# An Antibody Fv Against the YcgL Domain Protein PMI1171

The surface that this antibody covers on PMI1171, a YcgL domain-containing protein from Proteus mirabilis, consists of strands bearing aromatic and aliphatic side chains, together with nearby loops. Several arginines and lysines accompany this nonpolar patch.

Target sequence: MKMICAIYRSTKRDQTYLYIEKKDDFSRIPEELLQSFGEPQFAMLLDLAQRQRLANADIEKVKQALTDQGFYLQVPPPVESMLNAYLDELKNSEKTE

Starting Fv: VH: QVQLQESGPGLVKPSETLSLTCTVSGFSLTRYNLHWVRQAPGKGLEWLGVITEMGYIDYNTPFTSRLTISVDTSKNQFSLKLSSVTAADTAVYYCARTDSGGIVHWGQGTLVTVSS VL: EIVLTQSPDFQSVTPKEKVTITCRASQSVAEMLHWYQQKPDQSPKLLIKHISTLASGIPSRFSGSGSGTDFTLTINSLEAEDAATYYCQQSLDGGVTFGQGTKLEIK

Folding the sequences together gives this model.
């Protein structure tokens, strides 16, 4: 059986995505979250029932969040965040020297 | 000025692997759905597969055993490999990008001929 | 697996006439149905996205309608430059299927 979700891209935050149960239905999303997320930009519909894994999220946590609260918020991939943190650390070390 | 450009050999022998590269400019590879689509001479459009902005890959069912799509973000490239080709794989191959559900940006296409 | 079947495969049409092309999906594609125009030796061009939204730069004589499994592209006063092959395409679940195409020629 299908488990279709709609995925939206943030206009305020890079590589930030919002998964919701039904396209264009943001009624279950906290208003504060929508304000910080910005105007949602539709990206795709995805059938979670056909997939065992997602590249940048734990699919079982996504399914549970959709069931429990009607949305899932995905932040930037850990590898990119780790690289940025490492580069920032290098820049700060050069400044203190 | 979003651009996509296909490159690779125009002639491939039967039973070998067809290998194409799409070089992109004007956008980040990891933030859009990127497709391979082909068109045999005089025939319709045939979708081959996608690598999505969420990082997963889907293949059209007839190609799941022969097709590999990969990405190299350091080179702004994504690639197609189709193994065990026959004359039926002769086509113009397009790389393309989805914006908001529609495929707005297409490469020029490159003809690949499978012949001895 | 979603199959898109277009009708007709080919149509010879007179300028200024209204042309209707249909696309039927084997199962619901929700709003994820798009239309493309392709002229000889050119890449496809997006005409309409999400059933009825015109893509940027597309003349208003093109329109789309339908829902669920049955969709229609209408050209509401055909011009000579509209001679081309037209494809419907679905994008449910990130995957893509094209219809087989409808070729329009000018009489």
């Amino acid at each position: 059986m299908k488990m279709i979700c709609a995925i939206y891209r943030s206009t305020k935050r890079d590589q930030t995505y919002l998964y919701i149960e039904k396209k264009d239905d943001f009624s279950r999303i906290p208003e504060e979250l929508l304000q910080s997320f910005g105007e949602p930009q539709f990206a795709m519909l995805l059938d979670l029932a056909q997939r065992q894994r997602l590249a940048n999220a734990d699919i079982e946590k996504v399914k549970q969040a959709l069931t429990d609260q009607g949305f899932y918020l995905q932040v930037p991939p850990p590898v990119e965040s780790m690289l940025n943190a490492y580069l920032d650390e290098l820049k700060n070390s050069e400044k203190t020297e | 000025q979003v651009q996509l450009q296909e490159s690779g050999p125009g002639l491939v022998k039967p039973s070998e692997t067809l290998s194409l590269t799409c070089t992109v400019s004007g956008f980040s590879l990891t933030r859009y759905n990127l497709h391979w689509v082909r068109q045999a001479p005089g025939k319709g459009l045939e979708w081959l597969g996608v690598i999505t902005e969420m990082g997963y890959i889907d293949y059209n069912t007839p190609f799941t055993s022969r097709l590999t799509i990969s990405v190299d973000t350091s080179k702004n490239q994504f690639s197609l490999k189709l193994s065990s080709v026959t004359a039926a794989d002769t086509a113009v191959y397009y790389c393309a990008r989805t914006d908001s559900g529609g495929i707005v940006h297409w490469g020029q296409g490159t003809l690949v001929t499978v012949s001895s | 697996e979603i199959v898109l079947t277009q009708s007709p495969d080919f149509q010879s049409v007179t300028p200024k006439e209204k042309v209707t092309i249909t696309c039927r999906a084997s199962q619901s594609v929700a709003e994820m149905l798009h239309w493309y125009q392709q002229k000889p030796d050119q890449s496809p061009k997006l005409l309409i996205k999400h059933i009825s939204t015109l893509a940027s730069g597309i003349p208003s004589r093109f329109s789309g309608s339908g829902s669920g499994t049955d969709f229609t592209l209408t050209i509401n006063s055909l011009e000579a430059e509209d001679a081309a092959t037209y494809y419907c395409q679905q994008s449910l679940d990130g995957g893509v299927t094209f219809g087989q195409g409808t070729k329009l020629e000018i009489k």

Every structure and every effect on binding described here comes from computation, not experiment. Antibody residues are labelled heavy or light and numbered sequentially along each chain. Each mutant is compared with the parent sequence, the best design up to that point.

## Heavy D58E and light I51T

The mutant with heavy D58E and light I51T is predicted to be a worse binder than the parent sequence. Heavy D58, in CDR-H2, forms a salt bridge with target R51, while light I51 has no stable contact. Glutamate keeps the charge but lengthens the reach. The mutant cannot be placed reliably on the target, and neither substitution can be singled out.

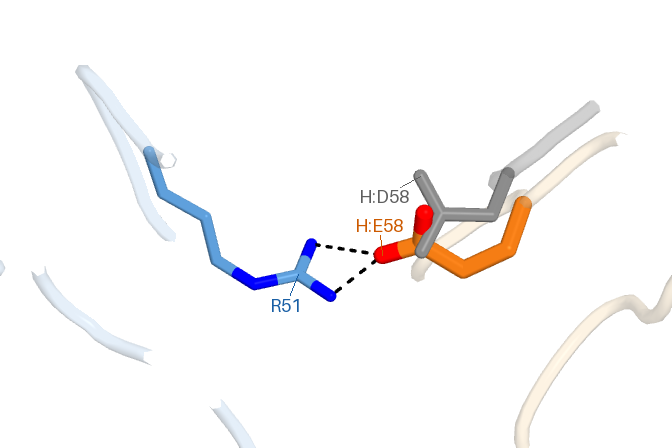
Heavy D58E beside target R51, with the old side chain gray, the new one orange and the target blue. The close-ups each come from a single predicted structure, whose polar contacts are dashed; some don't hold up in repeat predictions, and the text doesn't count them.

## Heavy E53D and light D93N

Applied to the parent sequence, heavy E53D with light D93N is computed to be binding-neutral and is not retained. The shorter heavy D53 still pairs with target R9 but leaves M44. Light N93 removes a like-charge encounter with target D47 and keeps the hydrogen bond to its backbone. The bridge from heavy D58 to target R51 disappears, so gains and losses may cancel.

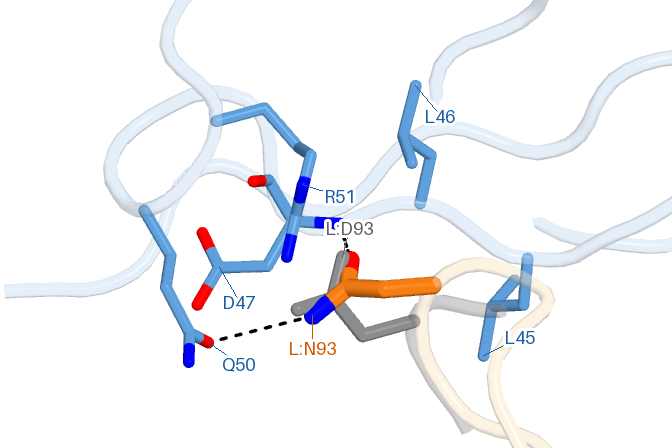
Light D93N with target L45, L46, D47 and R51.

## Heavy S100Y

Heavy S100Y produces a predicted loss in binding. This CDR-H3 serine only grazes target F42. A tyrosine ring may be too bulky here, although no dependable model of the complex confirms this.

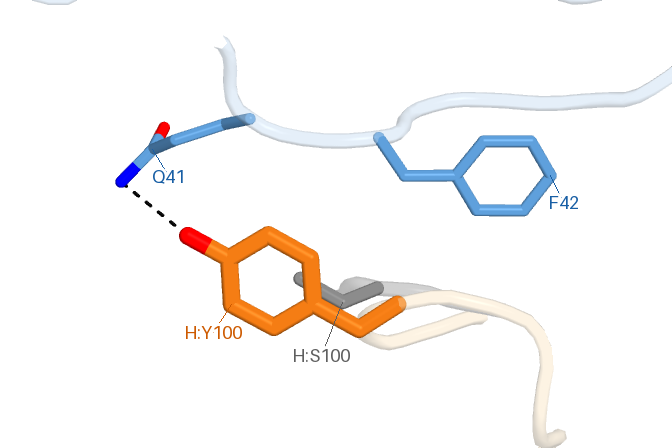
Heavy S100Y with target Q41 and F42.

## Heavy R31W and light D93S

In modelled binding, heavy R31W with light D93S underperforms the parent sequence. Tryptophan cannot reproduce the salt bridge from heavy R31 to target D14, and serine replaces a carboxylate that bonds to the backbone of target D47. The new contacts are uncertain, and either substitution could be responsible.

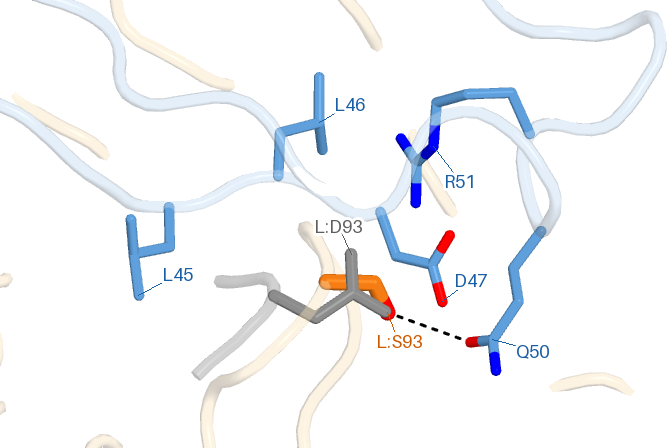
Light D93S near target L45, D47 and R51.

## Heavy R31N and heavy S100I

With heavy R31N and S100I, the computed interaction loses strength. The charge facing target D14 is removed, and a branched side chain replaces the serine near target F42. No reliable arrangement emerges, and the two effects cannot be separated.

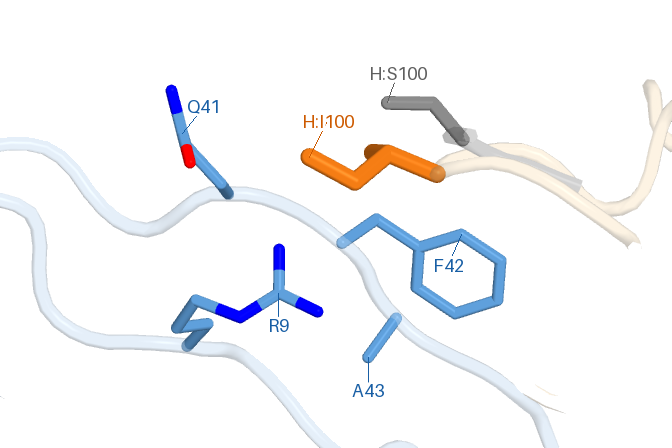
Heavy S100I with target R9, Q41, F42 and A43.

## Light E31N

The light E31N mutant is expected to bind less well than the parent sequence. Light E31, in CDR-L1, pairs with target K23 while lying near the acidic D24. The mutant's geometry is unresolved, but the result suggests that the salt bridge outweighs the neighbouring repulsion.

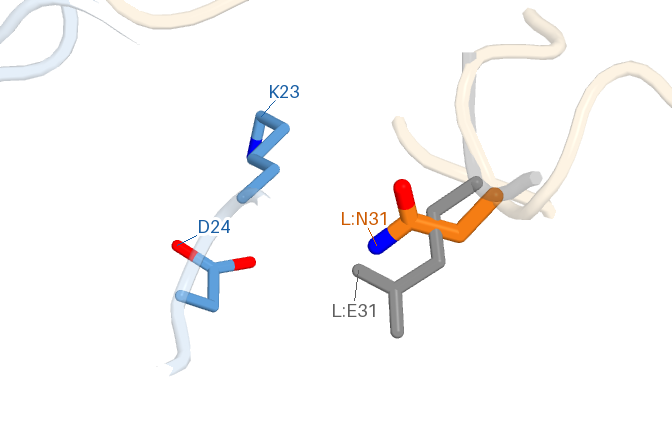
Light E31N beside target K23 and D24.

## Light A30E and light L92Q

Together, light A30E and L92Q favor predicted binding, and both enter the parent sequence. Light position 30 has no persistent contact before or after. In CDR-L3, leucine's packing against target L45 gives way to a glutamine that brushes I4 and L45. These local changes do not explain the gain, though new hydrogen bonds involving backbone appear from heavy M54 to target Q74 and from light D93 to target D47.

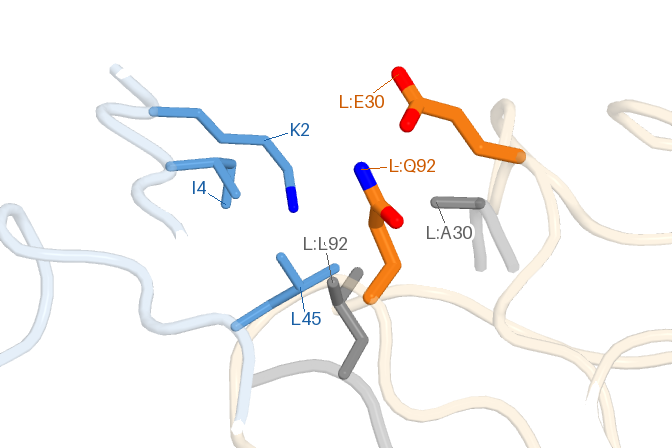
Light L92Q and A30E with target K2, I4 and L45.

## Heavy E53L

Heavy E53L produces no net change in computed binding and is set aside. This CDR-H2 position gives up its salt bridge with target R9 and a side-chain hydrogen bond to Y17. Leucine instead rests against target R9, Y17 and A43, so nonpolar contact appears to compensate for the lost polar pairing.

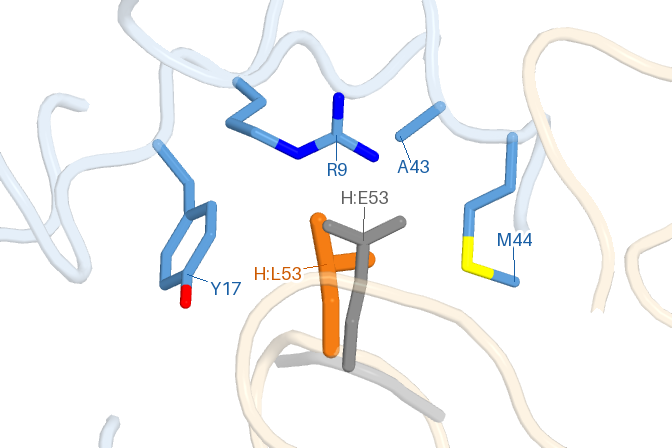
Heavy E53L among target R9, Y17, A43 and M44.

## Light D93K

Light D93K falls far below the parent sequence in predicted binding. The aspartate's contact is a main-chain hydrogen bond with target D47, which lysine could in principle keep, yet no trustworthy complex is obtained. A long, positive side chain may be ill suited to a region flanked by target K2 and R51.

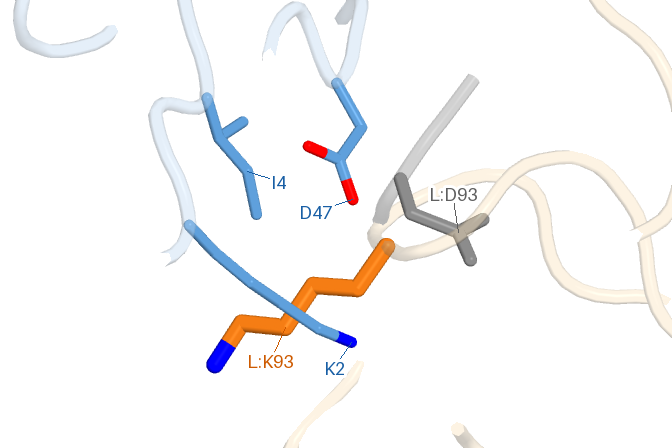
Light D93K with target K2, I4 and D47.

## Heavy E53L and light D93Y

With heavy E53L and light D93Y, the modelled interaction weakens greatly. The new contacts cannot be assigned. Because heavy E53L alone is neutral in this same parent sequence, the tyrosine is the likely cause, perhaps by obstructing the approach of CDR-L3 to the backbone of target D47.

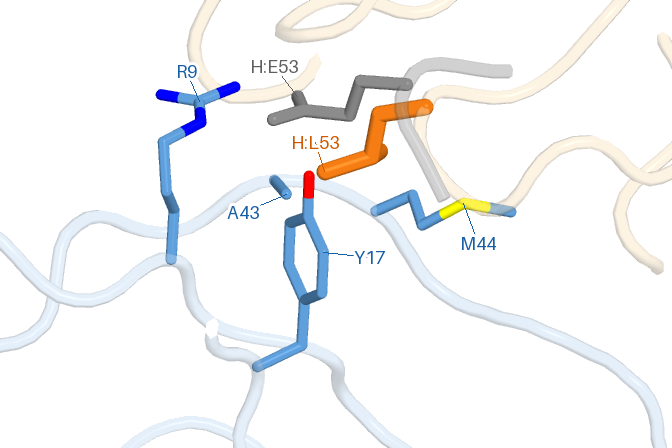
Heavy E53L with target R9, Y17, A43 and M44.

## Heavy Y56D

The heavy Y56D mutant is a better predicted binder and becomes the parent sequence. The CDR-H2 tyrosine lies against target L46 and L54. Aspartate keeps the L54 contact, forms a salt bridge with target R51 and accepts a hydrogen bond from the backbone of A55. A small acid seems to complement this target loop better than an aromatic ring does.

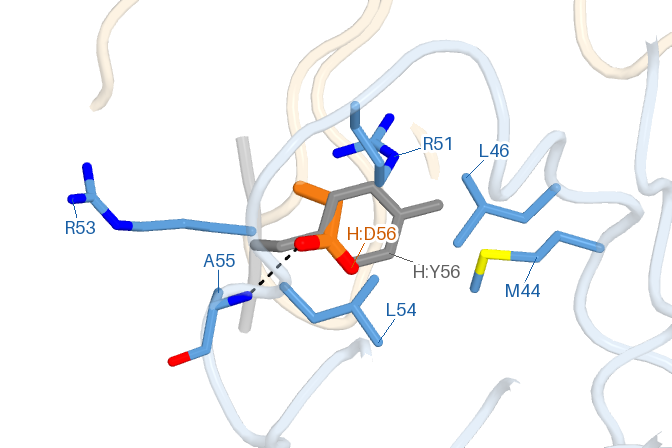
Heavy Y56D with target L46, R51, L54 and A55.

## Heavy M54V and light G94E

Heavy M54V with light G94E strongly disfavors computed binding. The flexible methionine reaches target I7, Y17, Y19 and M44, whereas the shorter valine loses I7 and Y19. Light G94 skims target L45, and its replacement only skims R51. Lost nonpolar packing is a plausible cause, but replacing glycine may also strain CDR-L3.

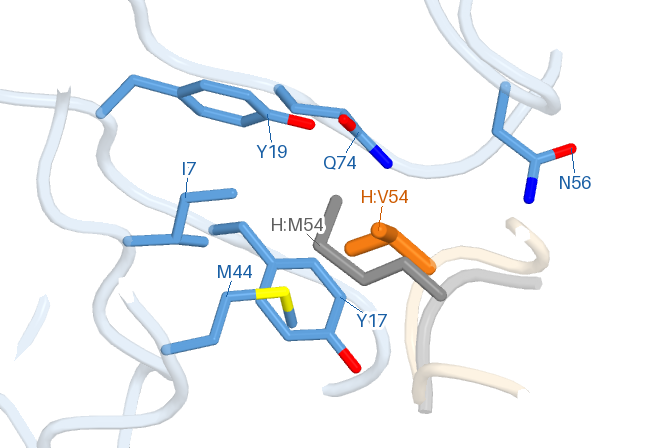
Heavy M54V among target I7, Y17, Y19 and M44.

## Heavy E53L and light Q92L

Introduced together, heavy E53L and light Q92L produce a predicted gain in binding, and both are carried forward. Heavy L53 again exchanges a salt bridge for packing against target R9, Y17 and A43, while the restored light L92 settles against target L45. The earlier neutrality of heavy E53L hints that the light leucine contributes, but the parent sequence has since changed.

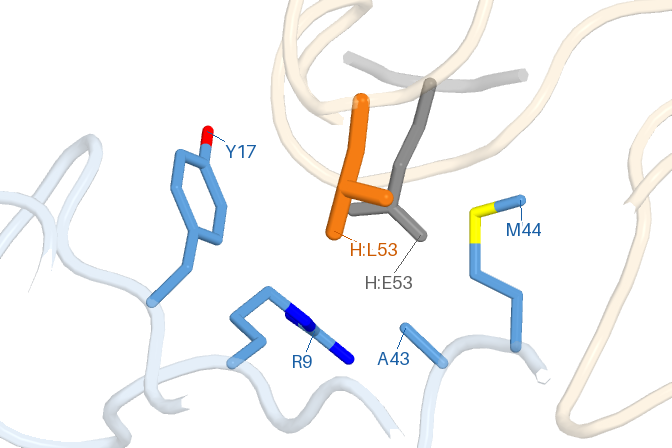
Heavy E53L beside target R9, Y17, A43 and M44.

## Heavy D56Y and light D93S

In computed binding, heavy D56Y with light D93S greatly underperforms the parent sequence. Tyrosine contacts target L46, R51 and L54 but forfeits the hydrogen bond to the A55 backbone. Serine preserves the bond to the backbone of target D47 but loses the salt bridge that light D93 now makes with R51. Removing both acids near this arginine probably costs more than the added packing returns.

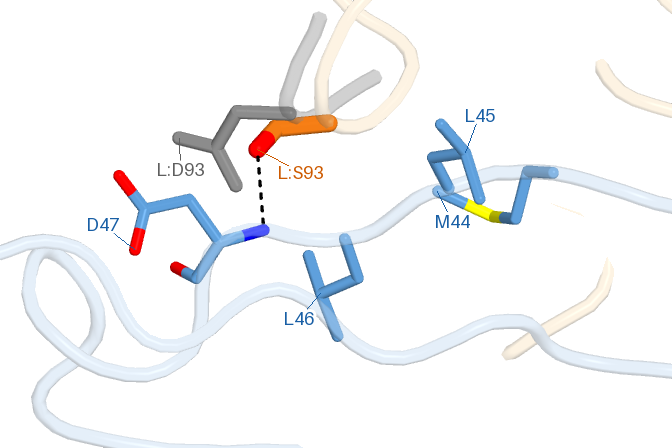
Light D93S near target L45, L46 and D47, with the old binder laid onto the new pose.

## Heavy L53F

The interaction made by the heavy L53F mutant is predicted to lose strength. Phenylalanine extends the packing to target I7 and M44, but the backbone hydrogen bond with Y17 is lost, and heavy R31 no longer rests on target R9. The larger ring may displace the surrounding loops.

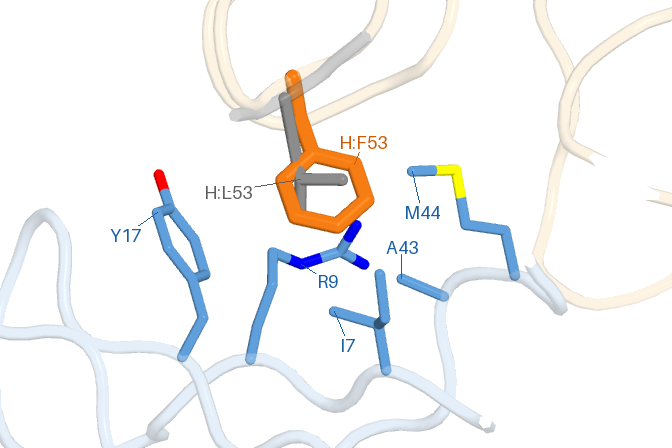
Heavy L53F among target I7, R9, Y17, A43 and M44.

## Heavy T98D

The heavy T98D mutant is modelled as a better binder and becomes the parent sequence. Threonine has no lasting contact, and aspartate only just reaches target A43. The benefit may be indirect, through the shape of CDR-H3: heavy D99 gains a backbone hydrogen bond with target R9, and heavy S100 now packs against target F42.

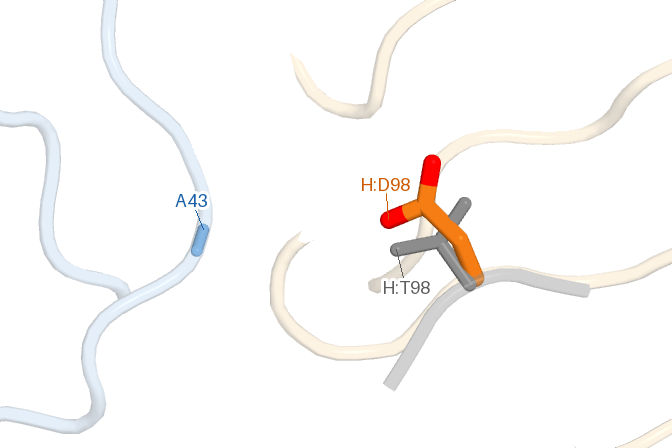
Heavy T98D beside target A43.

## Heavy D56K

Applied to the parent sequence, heavy D56K strongly disfavors predicted binding. Lysine loses the hydrogen bond to the backbone of target A55 and brings positive charge close to R51. The antibody shifts, and the bridge from heavy D58 to that arginine breaks. Electrostatic repulsion is the likely explanation.

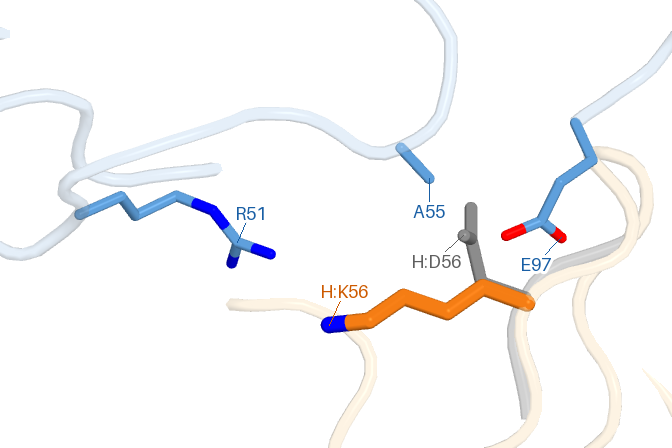
Heavy D56K near target R51 and A55, with the old binder laid onto the new pose.

## Heavy N33Y and light D93M

Heavy N33Y with light D93M produces a large loss in computed binding. Heavy N33, in CDR-H1, has marginal contact with target M44, whereas light D93 engages target L45, D47 and R51. Methionine cannot form the salt bridge, and tyrosine may crowd the interface. With no credible bound structure, their shares remain unknown.

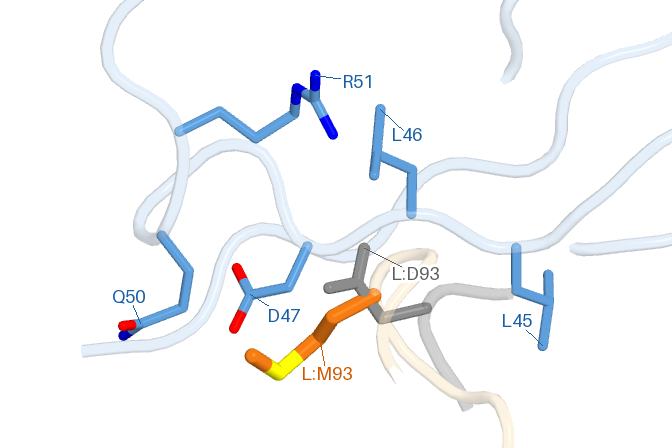
Light D93M with target L45, L46, D47 and R51.

## The final design

The best design carries heavy E53L, Y56D and T98D with light A30E, and its predicted binding is far better than that of the starting Fv.

Final Fv: VH: QVQLQESGPGLVKPSETLSLTCTVSGFSLTRYNLHWVRQAPGKGLEWLGVITLMGDIDYNTPFTSRLTISVDTSKNQFSLKLSSVTAADTAVYYCARDDSGGIVHWGQGTLVTVSS VL: EIVLTQSPDFQSVTPKEKVTITCRASQSVEEMLHWYQQKPDQSPKLLIKHISTLASGIPSRFSGSGSGTDFTLTINSLEAEDAATYYCQQSLDGGVTFGQGTKLEIK

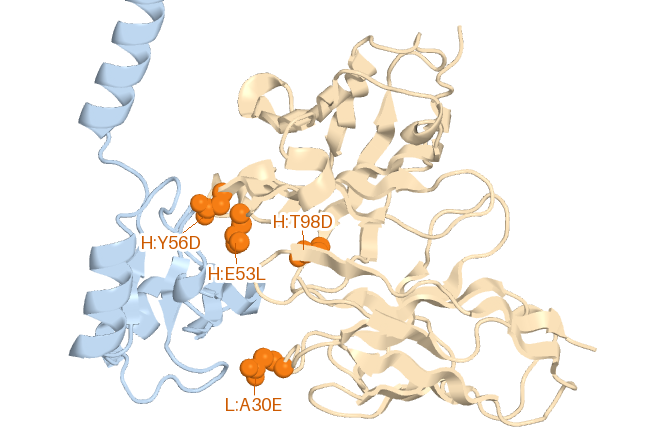
The final complex, with the target pale blue, the binder pale orange and side chains that differ from the start as orange spheres.

## What the target asks of a binder

The predictions favor moderately sized nonpolar side chains over the target's strands. Heavy L53 and M54 together cover target I7, Y17, A43 and M44, while light M32, H50 and L92 cover F42 and L45. Heavy position 53 also tolerates an acid paired with target R9.

Around that patch they favor acids: light E31 against target K23, heavy D58 and light D93 against R51, and heavy D56 at the backbone of A55. In CDR-H3 they prefer aspartate at heavy 98 and the small serine at heavy 100.

They disfavor lysine at heavy 56 or light 93, loss of the charge at light 31, and the aromatic residues tried at heavy 53, 56 and 100 and light 93. Shortening heavy M54 is also suspect, although that evidence comes only from a double mutant.